# Mutating a nanobody against a tetratricopeptide repeat protein

Our target is a tetratricopeptide repeat-containing protein from Bilateria.

Target sequence: MEGKELKATLKLARDAIRAKEYKETLKHCKSILKHDKSNYNALVFVGVAAEGLEQPEQAIAAYRKATDIAPEQGLAWQGLCSFYEKADKEAYKADLAMVYEKLMHLCSE

Starting nanobody, numbered sequentially rather than by an antibody scheme: QVQLQESGGGLVQAGGSLRLSCAASGNISSIDRMGWYRQAPGKEREFVAAISRRGITAYADSVKGRFTISRDNAKNTVYLQMNSLKPEDTAVYYCASIASGYWGQGTQVTVSS

Co-folded model of the target and the binder:
């Protein structure tokens, strides 16, 4: 899956997110990730959809994988940031502190 | 465009306290998360504390329990209360608007042993 087909499938996933059709979002993302397991945008969309389906472990895993693949890109870090702030749990405070550090490094570079 | 101005730095003995302030001005409607970072000579800038618009806080392990971040949204000001100060806390402290990339000029904190 490349070029126009990849763009179209990413657009379908994004449109499904906007419509809050999170299971449909995951279907499109699975199609992309079968051909490119390291597609950054697809992983970010998995994180968003998993949050919408109240699957916090899957959301964190997807965002973290995205940050491993492209640590210089901000969307996955912002997703983790919003997730940890919303959860507001003591268990996540160390992770949230690390995310704040990363977000400022990205703005400073 | 946002301007950040720190104040409250100075020289203090170990065990003492200081309170830093950071006043924001300009296009302040875009400010959400505010934080404090510090940089000691010869070291990389490190995270100290942050607070979101809704009051969610996070701290570096090295300052947890000794430092408290707070904000007054009506005054567009963020504070860092620093208690039980140690010589290792000596650094220039920077106020920052996190994710939007605005930094203050910094204020020196020096803790003598």
């Amino acid at each position: 899956m490349e070029g126009k087909e990849l763009k179209a499938t990413l657009k379908l996933a994004r449109d499904a997110i906007r419509a809050k059709e999170y299971k449909e979002t995951l279907k499109h993302c699975k199609s992309i990730l079968k051909h490119d397991k390291s597609n950054y945008n697809a992983l970010v969309f998995v994180g968003v959809a998993a949050e919408g389906l109240e699957q916090p472990e899957q959301a964190i895993a997807a965002y973290r994988k995205a940050t491993d693949i492209a640590p210089e890109q901000g969307l996955a870090w912002q997703g983790l940031c919003s997730f940890y702030e919303k959860a507001d749990k003591e268990a996540y405070k160390a992770d949230l502190a690390m995310v704040y550090e990363k977000l400022m490094h990205l703005c400073s570079e | 465009q946002v301007q950040l101005q720190e104040s409250g730095g100075g020289l203090v003995q170990a065990g003492g306290s200081l309170r830093l302030s950071c006043a924001a001005s300009g296009n302040i409607s875009s400010i959400d998360r505010m934080g404090w970072y510090r940089q000691a000579p010869g070291k990389e800038r490190e995270f100290v504390a942050a607070i979101s618009r809704r009051g969610i806080t996070a701290y570096a392990d090295s300052v947890k329990g000794r430092f408290t971040i707070s904000r007054d949204n009506a005054k567009n000001t963020v504070y860092l209360q620093m208690n039980s100060l140690k010589p290792e806390d000596t650094a220039v402290y920077y106020c920052a608007s996190i994710a939007s990339g605005y930094w203050g000029q910094g204020t020196q904190v020096t803790v003598s042993s």

Every structure and binding effect we discuss is computed, and none has been measured.

## A58W

We begin in the nanobody's CDR2, where A58 nestles against target L96, A97 and Y100. Swapping it for tryptophan is predicted to impair binding severely. The mutant has no reliable docked structure, probably because an indole cannot fit where a methyl group sits. We keep the starting design as the parent.

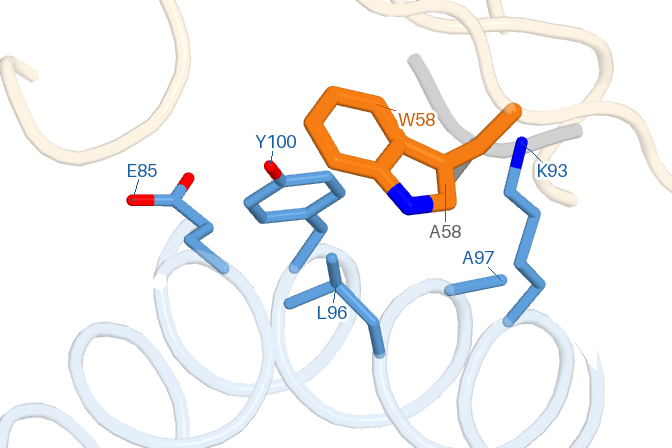
A58W near target K93, L96, A97 and Y100, with the old side chain gray, the new one orange and target residues blue. Each close-up shows one of several predicted models, with close polar atoms joined by dashes; the text follows the consensus of the predictions, so the two can differ.

## Y102W

Now take Y102 in the binder's CDR3, which only grazes target M104. With tryptophan here, predicted affinity is essentially unchanged. The larger ring also just brushes M104, so it seems to add little useful surface. The parent stays.

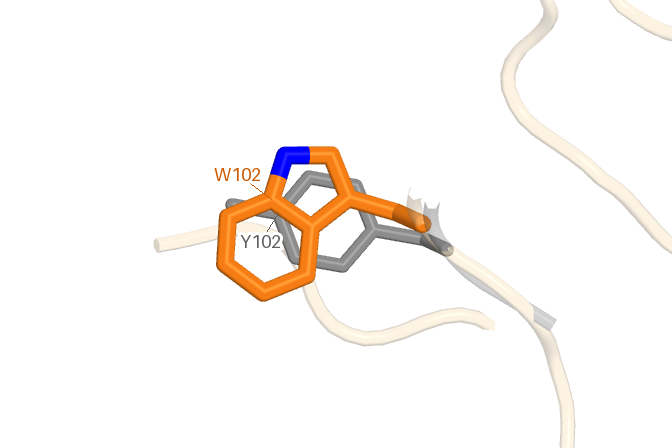
Y102W, with no target residue close enough to be drawn.

## R33H

In CDR1, binder R33 lies against target C81, E85 and Y100 and forms a salt bridge with E85. Put histidine there, and predicted affinity falls sharply. No convincing complex emerges. Histidine is shorter and mostly neutral, so it probably cannot sustain the charge pairing.

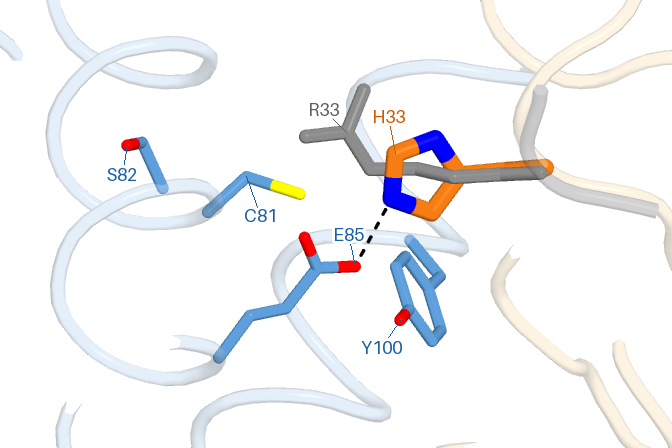
R33H with target C81, S82, E85 and Y100.

## R33V

What about valine in place of the same arginine, with its packing and salt bridge? This mutation is computed to be unfavorable, and the binding mode becomes uncertain. A small hydrocarbon offers target E85 no charge and likely falls short of the surface arginine covers.

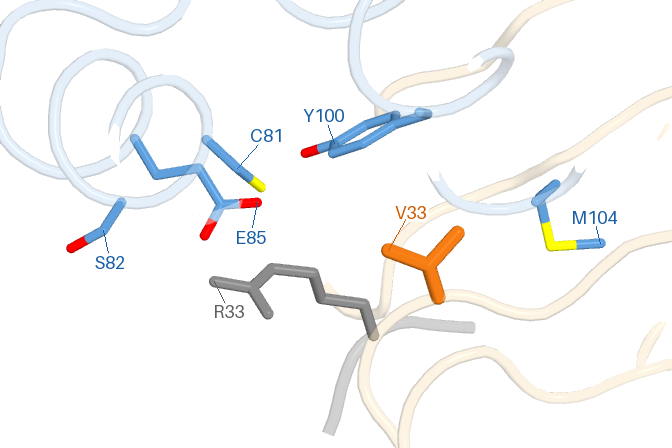
R33V with target C81, S82, E85, Y100 and M104.

## R33I

Isoleucine, one carbon larger than valine, is the next replacement for the binder's salt-bridging R33. It is predicted to impair binding, again without a dependable placement on the target. Hydrophobic bulk apparently cannot stand in for a long, positive side chain, and the parent keeps its arginine.

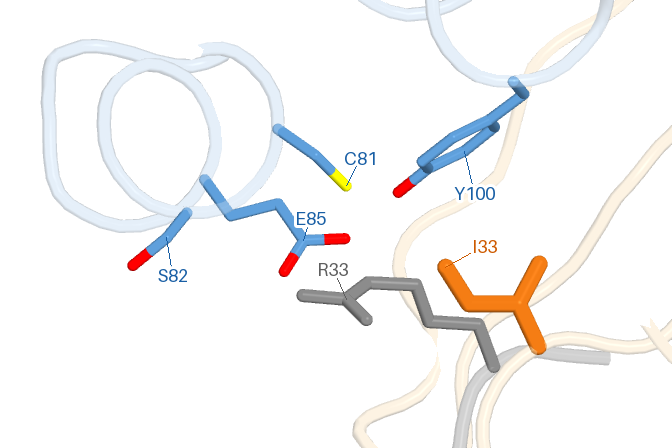
R33I with target C81, S82, E85 and Y100.

## R33N and I56R

This mutant changes binder R33 to asparagine and puts arginine at CDR2 position 56, where isoleucine rests on target E85 and D88. Predicted affinity falls a long way, and the docking is unreliable. Losing R33 could be enough to explain that, so we cannot judge I56R separately. Neither mutation is kept.

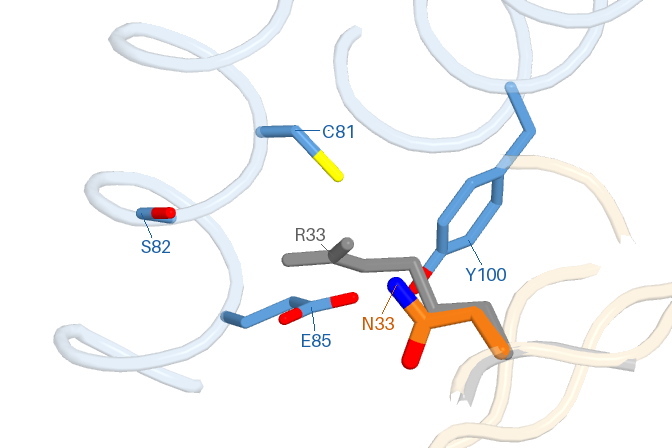
R33N, with the mutant laid onto the parent's pose, near target C81, S82, E85 and Y100.

## A50G and I56V

Here we trim two CDR2 residues: A50, which contacts target Y100, and I56, on target E85 and D88. Together, the mutations are predicted to improve binding, and this mutant becomes the parent.

G50 now makes only a glancing contact with Y100, V56 retains isoleucine's partners, and binder S52 comes to rest on E85. Smaller side chains may let the loop settle closer, although we cannot credit either mutation alone.

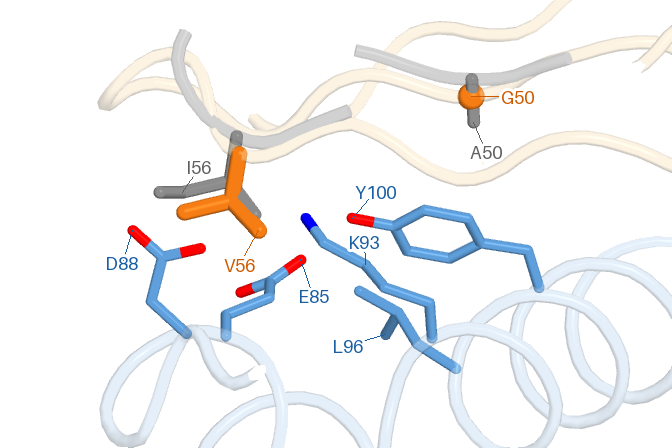
A50G and I56V with target E85, D88, K93, L96 and Y100.

## R54G

Binder R54, also in CDR2, has no lasting contact with the target. Removing its side chain is computed to be roughly neutral. Glycine makes no steady contact either, which suggests that this arginine's charge contributes little. The parent is unchanged.

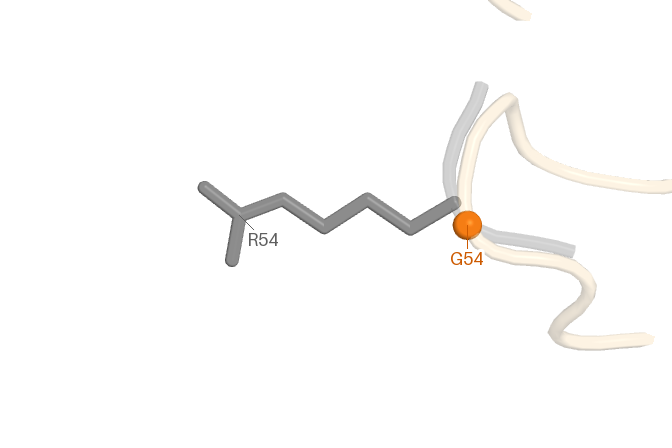
R54G, with no target residue near enough to show.

## A99T

Over in CDR3, binder A99 leans on target L103. When it becomes threonine, predicted affinity holds about level. T99 lightly touches target C107 instead, and binder I98 loses its contact with target M104. This part of the interface seems to tolerate some rearrangement, and we stay with alanine.

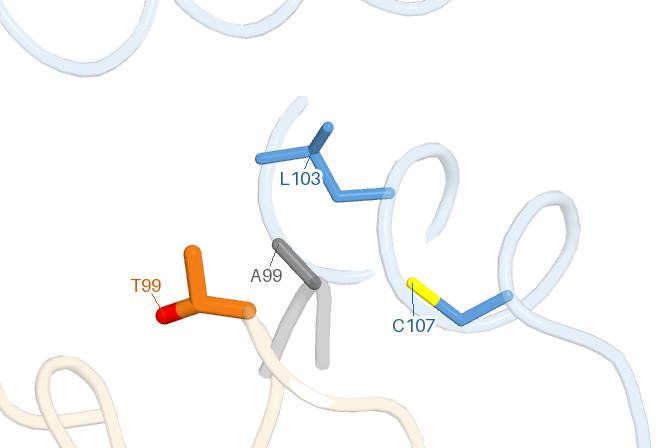
A99T with target L103 and C107.

## I51L

Next is the binder's I51, a CDR2 residue that skims target Y100. Its isomer leucine makes no appreciable difference to predicted binding. The contact remains marginal, so the branching probably matters little to the target. We do not carry it forward.

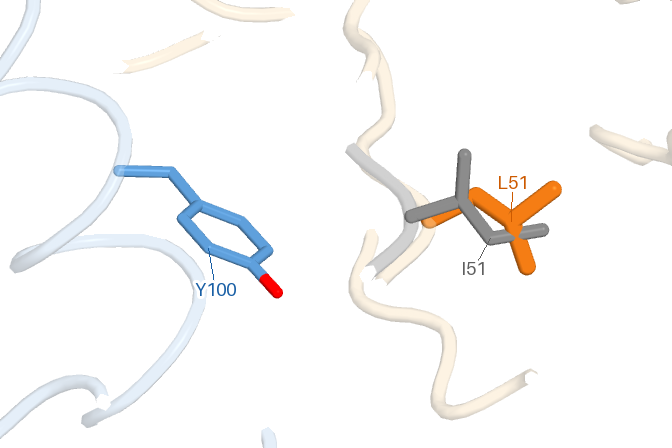
I51L beside target Y100.

## G50A and A58N

We now restore alanine at binder G50, which scarcely reaches target Y100, and put asparagine at A58, against target L96, A97 and Y100. The pair is computed to be unfavorable, so the parent stands.

A50 regains its packing on Y100. N58 gives up alanine's contacts to lie against target K93 and hydrogen-bond to its backbone, while binder K64 gains a salt bridge with target E90. But binder Y37 loses its hydrogen bond to the target's Y100 backbone, and binder I98 leaves target L103. The new polar contacts apparently fail to repay those losses, though we cannot divide the blame between the mutations.

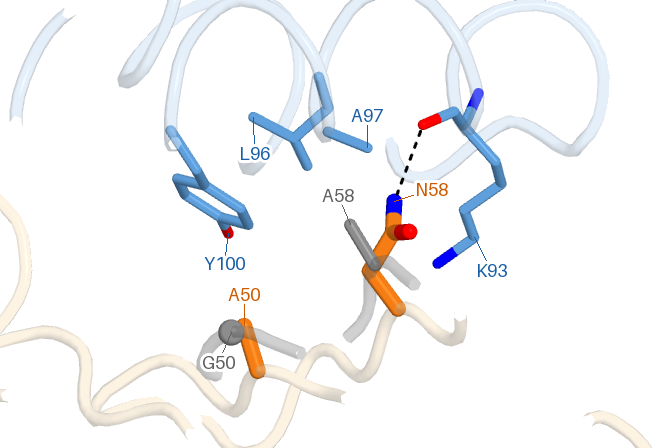
G50A and A58N with target K93, L96, A97 and Y100.

## G50R and S52R

Suppose arginine replaces both binder G50, beside target Y100, and S52, which touches target E85. Predicted affinity falls steeply, and no trustworthy complex is found. A positive charge near E85 might sound attractive, but crowding from either long side chain could outweigh it. We discard the pair.

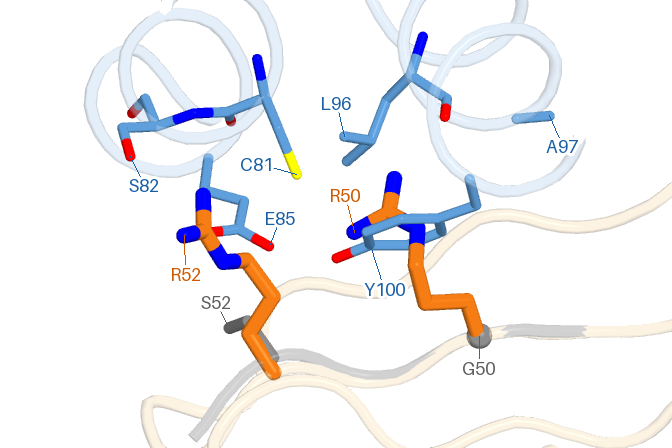
G50R and S52R, with the mutant laid onto the parent's pose, near target C81, S82, E85, L96, A97 and Y100.

## G50S

This time binder G50, at the edge of target Y100, changes alone, to serine. The mutation is predicted to impair binding greatly, leaving the nanobody's placement in doubt. Alanine fits here in other designs, so size is probably only part of the explanation. Perhaps the hydroxyl is buried without a partner. Glycine stays.

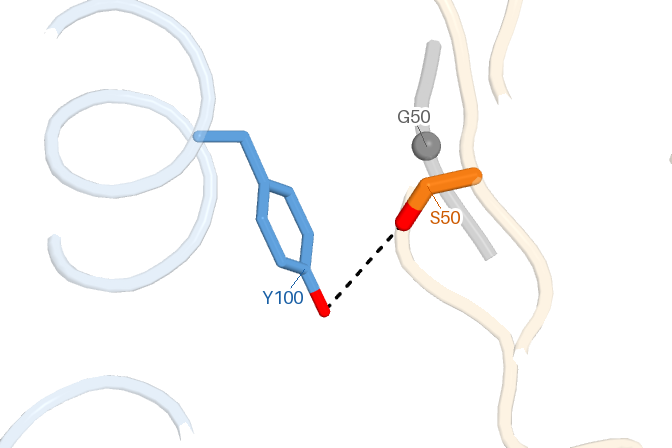
G50S beside target Y100.

## V56T

Binder V56 sits against target E85 and D88, and threonine exchanges one of its methyl groups for a hydroxyl. Predicted affinity rises, giving us a new parent.

T56 keeps that packing and adds a hydrogen bond to the backbone of E85. The likely advantage is a similar shape with a donor suited to this polar patch. The gain comes even though binder R33 loses a hydrogen bond to target S82, and binder A96 and I98 slip off target M104.

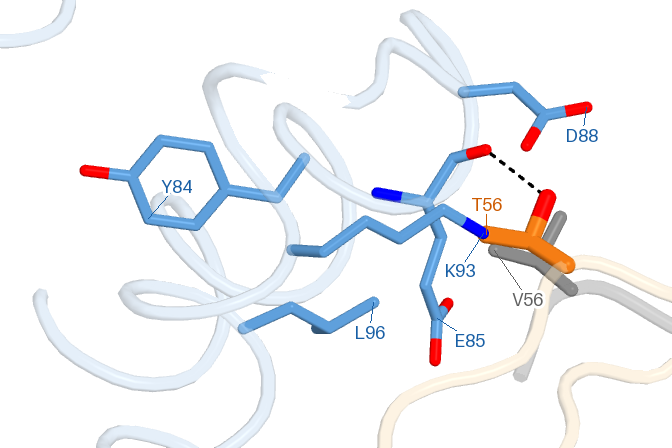
V56T with target Y84, E85, D88, K93 and L96.

## G50R and A58Q

Consider arginine at binder G50, next to target Y100, together with glutamine at A58, which meets target L96, A97 and Y100. This combination is computed to be strongly unfavorable, and it yields no credible binding mode. Both mutations put long polar side chains into apparently tight spaces, and either could be responsible. The parent keeps both small residues.

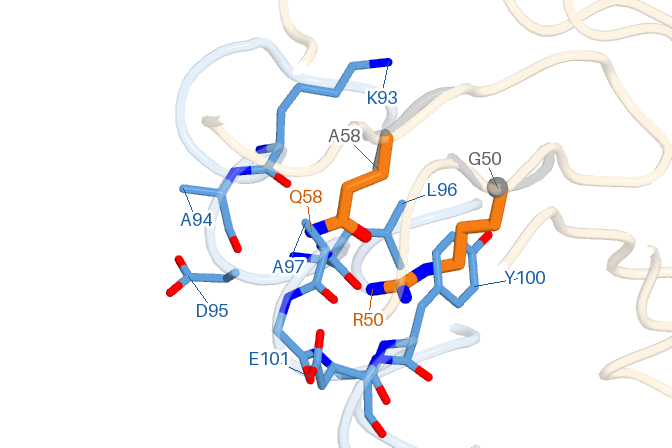
G50R and A58Q, with the mutant laid onto the parent's pose, along target residues K93 to E101.

## T56D

Binder T56 contacts target E85 and D88 and hydrogen-bonds to the E85 backbone. With aspartate in its place, predicted affinity falls. D56 still touches E85, but the hydrogen bond is gone, and binder S52 loses its E85 contact. Its negative charge now sits close to both acidic target residues, making repulsion a likely cause. We retain threonine.

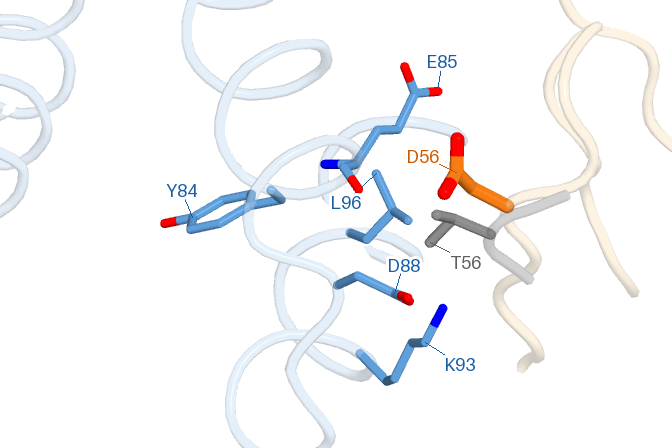
T56D with target Y84, E85, D88, K93 and L96.

## R54G

We revisit glycine at binder R54, which also lacks a steady target contact in the current parent. Predicted binding is about the same. G54 stays clear of the target, so the position appears to lie outside the working interface, and the parent remains as it is.

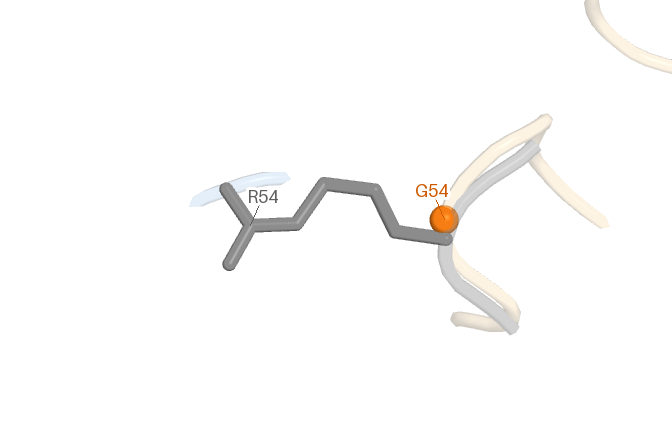
R54G in the parent carrying T56, with no target residue close enough to appear.

## G35I

In CDR1, binder G35 has no side chain and no persistent contact with the target. Introducing isoleucine is predicted to improve binding, and we keep it.

I35 presses against target Y100 and M104, and binder framework residue F47 now reaches M104 too. Filling an empty space beside these hydrophobic side chains plausibly outweighs what is lost: binder Y37's hydrogen bond to the Y100 backbone, binder I98's contact with Y100, and binder A99's contact with target L103.

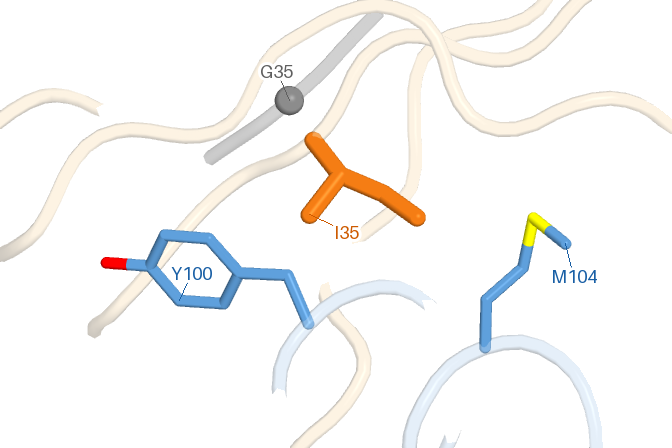
G35I with target Y100 and M104.

## What the target wants from a binder

Our best design carries G35I, A50G and I56T, the last reached by way of valine. Its predicted binding is far better than that of the starting nanobody, and its interface is modelled with confidence.

Final sequence: QVQLQESGGGLVQAGGSLRLSCAASGNISSIDRMIWYRQAPGKEREFVAGISRRGTTAYADSVKGRFTISRDNAKNTVYLQMNSLKPEDTAVYYCASIASGYWGQGTQVTVSS

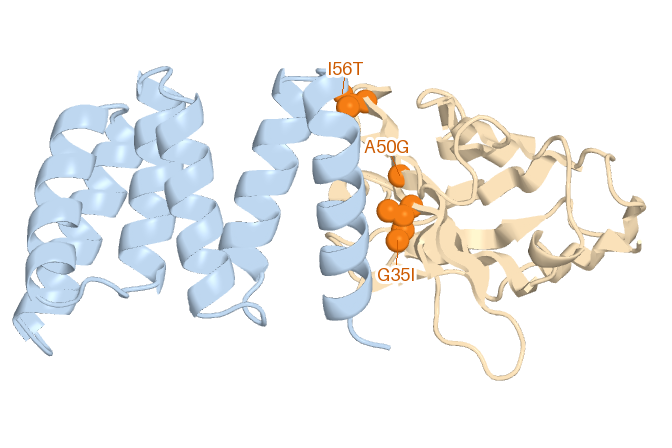
The whole final complex, with the target pale blue, the binder pale orange and side chains that differ from the start as orange spheres.

So what do the predictions favor? First, hydrophobic cover for the target's helical surface around Y100 and M104. Binder I35 and F47 touch both residues, Y37 adds to the M104 contact, and I98 rests on target L103. Nearby, the predictions favor small side chains: glycine at binder position 50, and alanine at 58 against target L96, A97 and Y100.

Second, they favor suitable partners for the target's acidic patch. Binder R33 supplies a long, positive side chain for E85, and S52 packs against that same glutamate. Binder T56 is compact and neutral, and in the final model it hydrogen-bonds to both the E85 backbone and D88. Next door, the backbone of binder T57 hydrogen-bonds to target K93.

The substitutions tried at binder positions 51, 54, 99 and 102 barely move predicted affinity. What the predictions argue against is replacing R33, placing a negative charge at 56, adding bulk at 58, or putting a polar side chain at 50, even one as small as serine.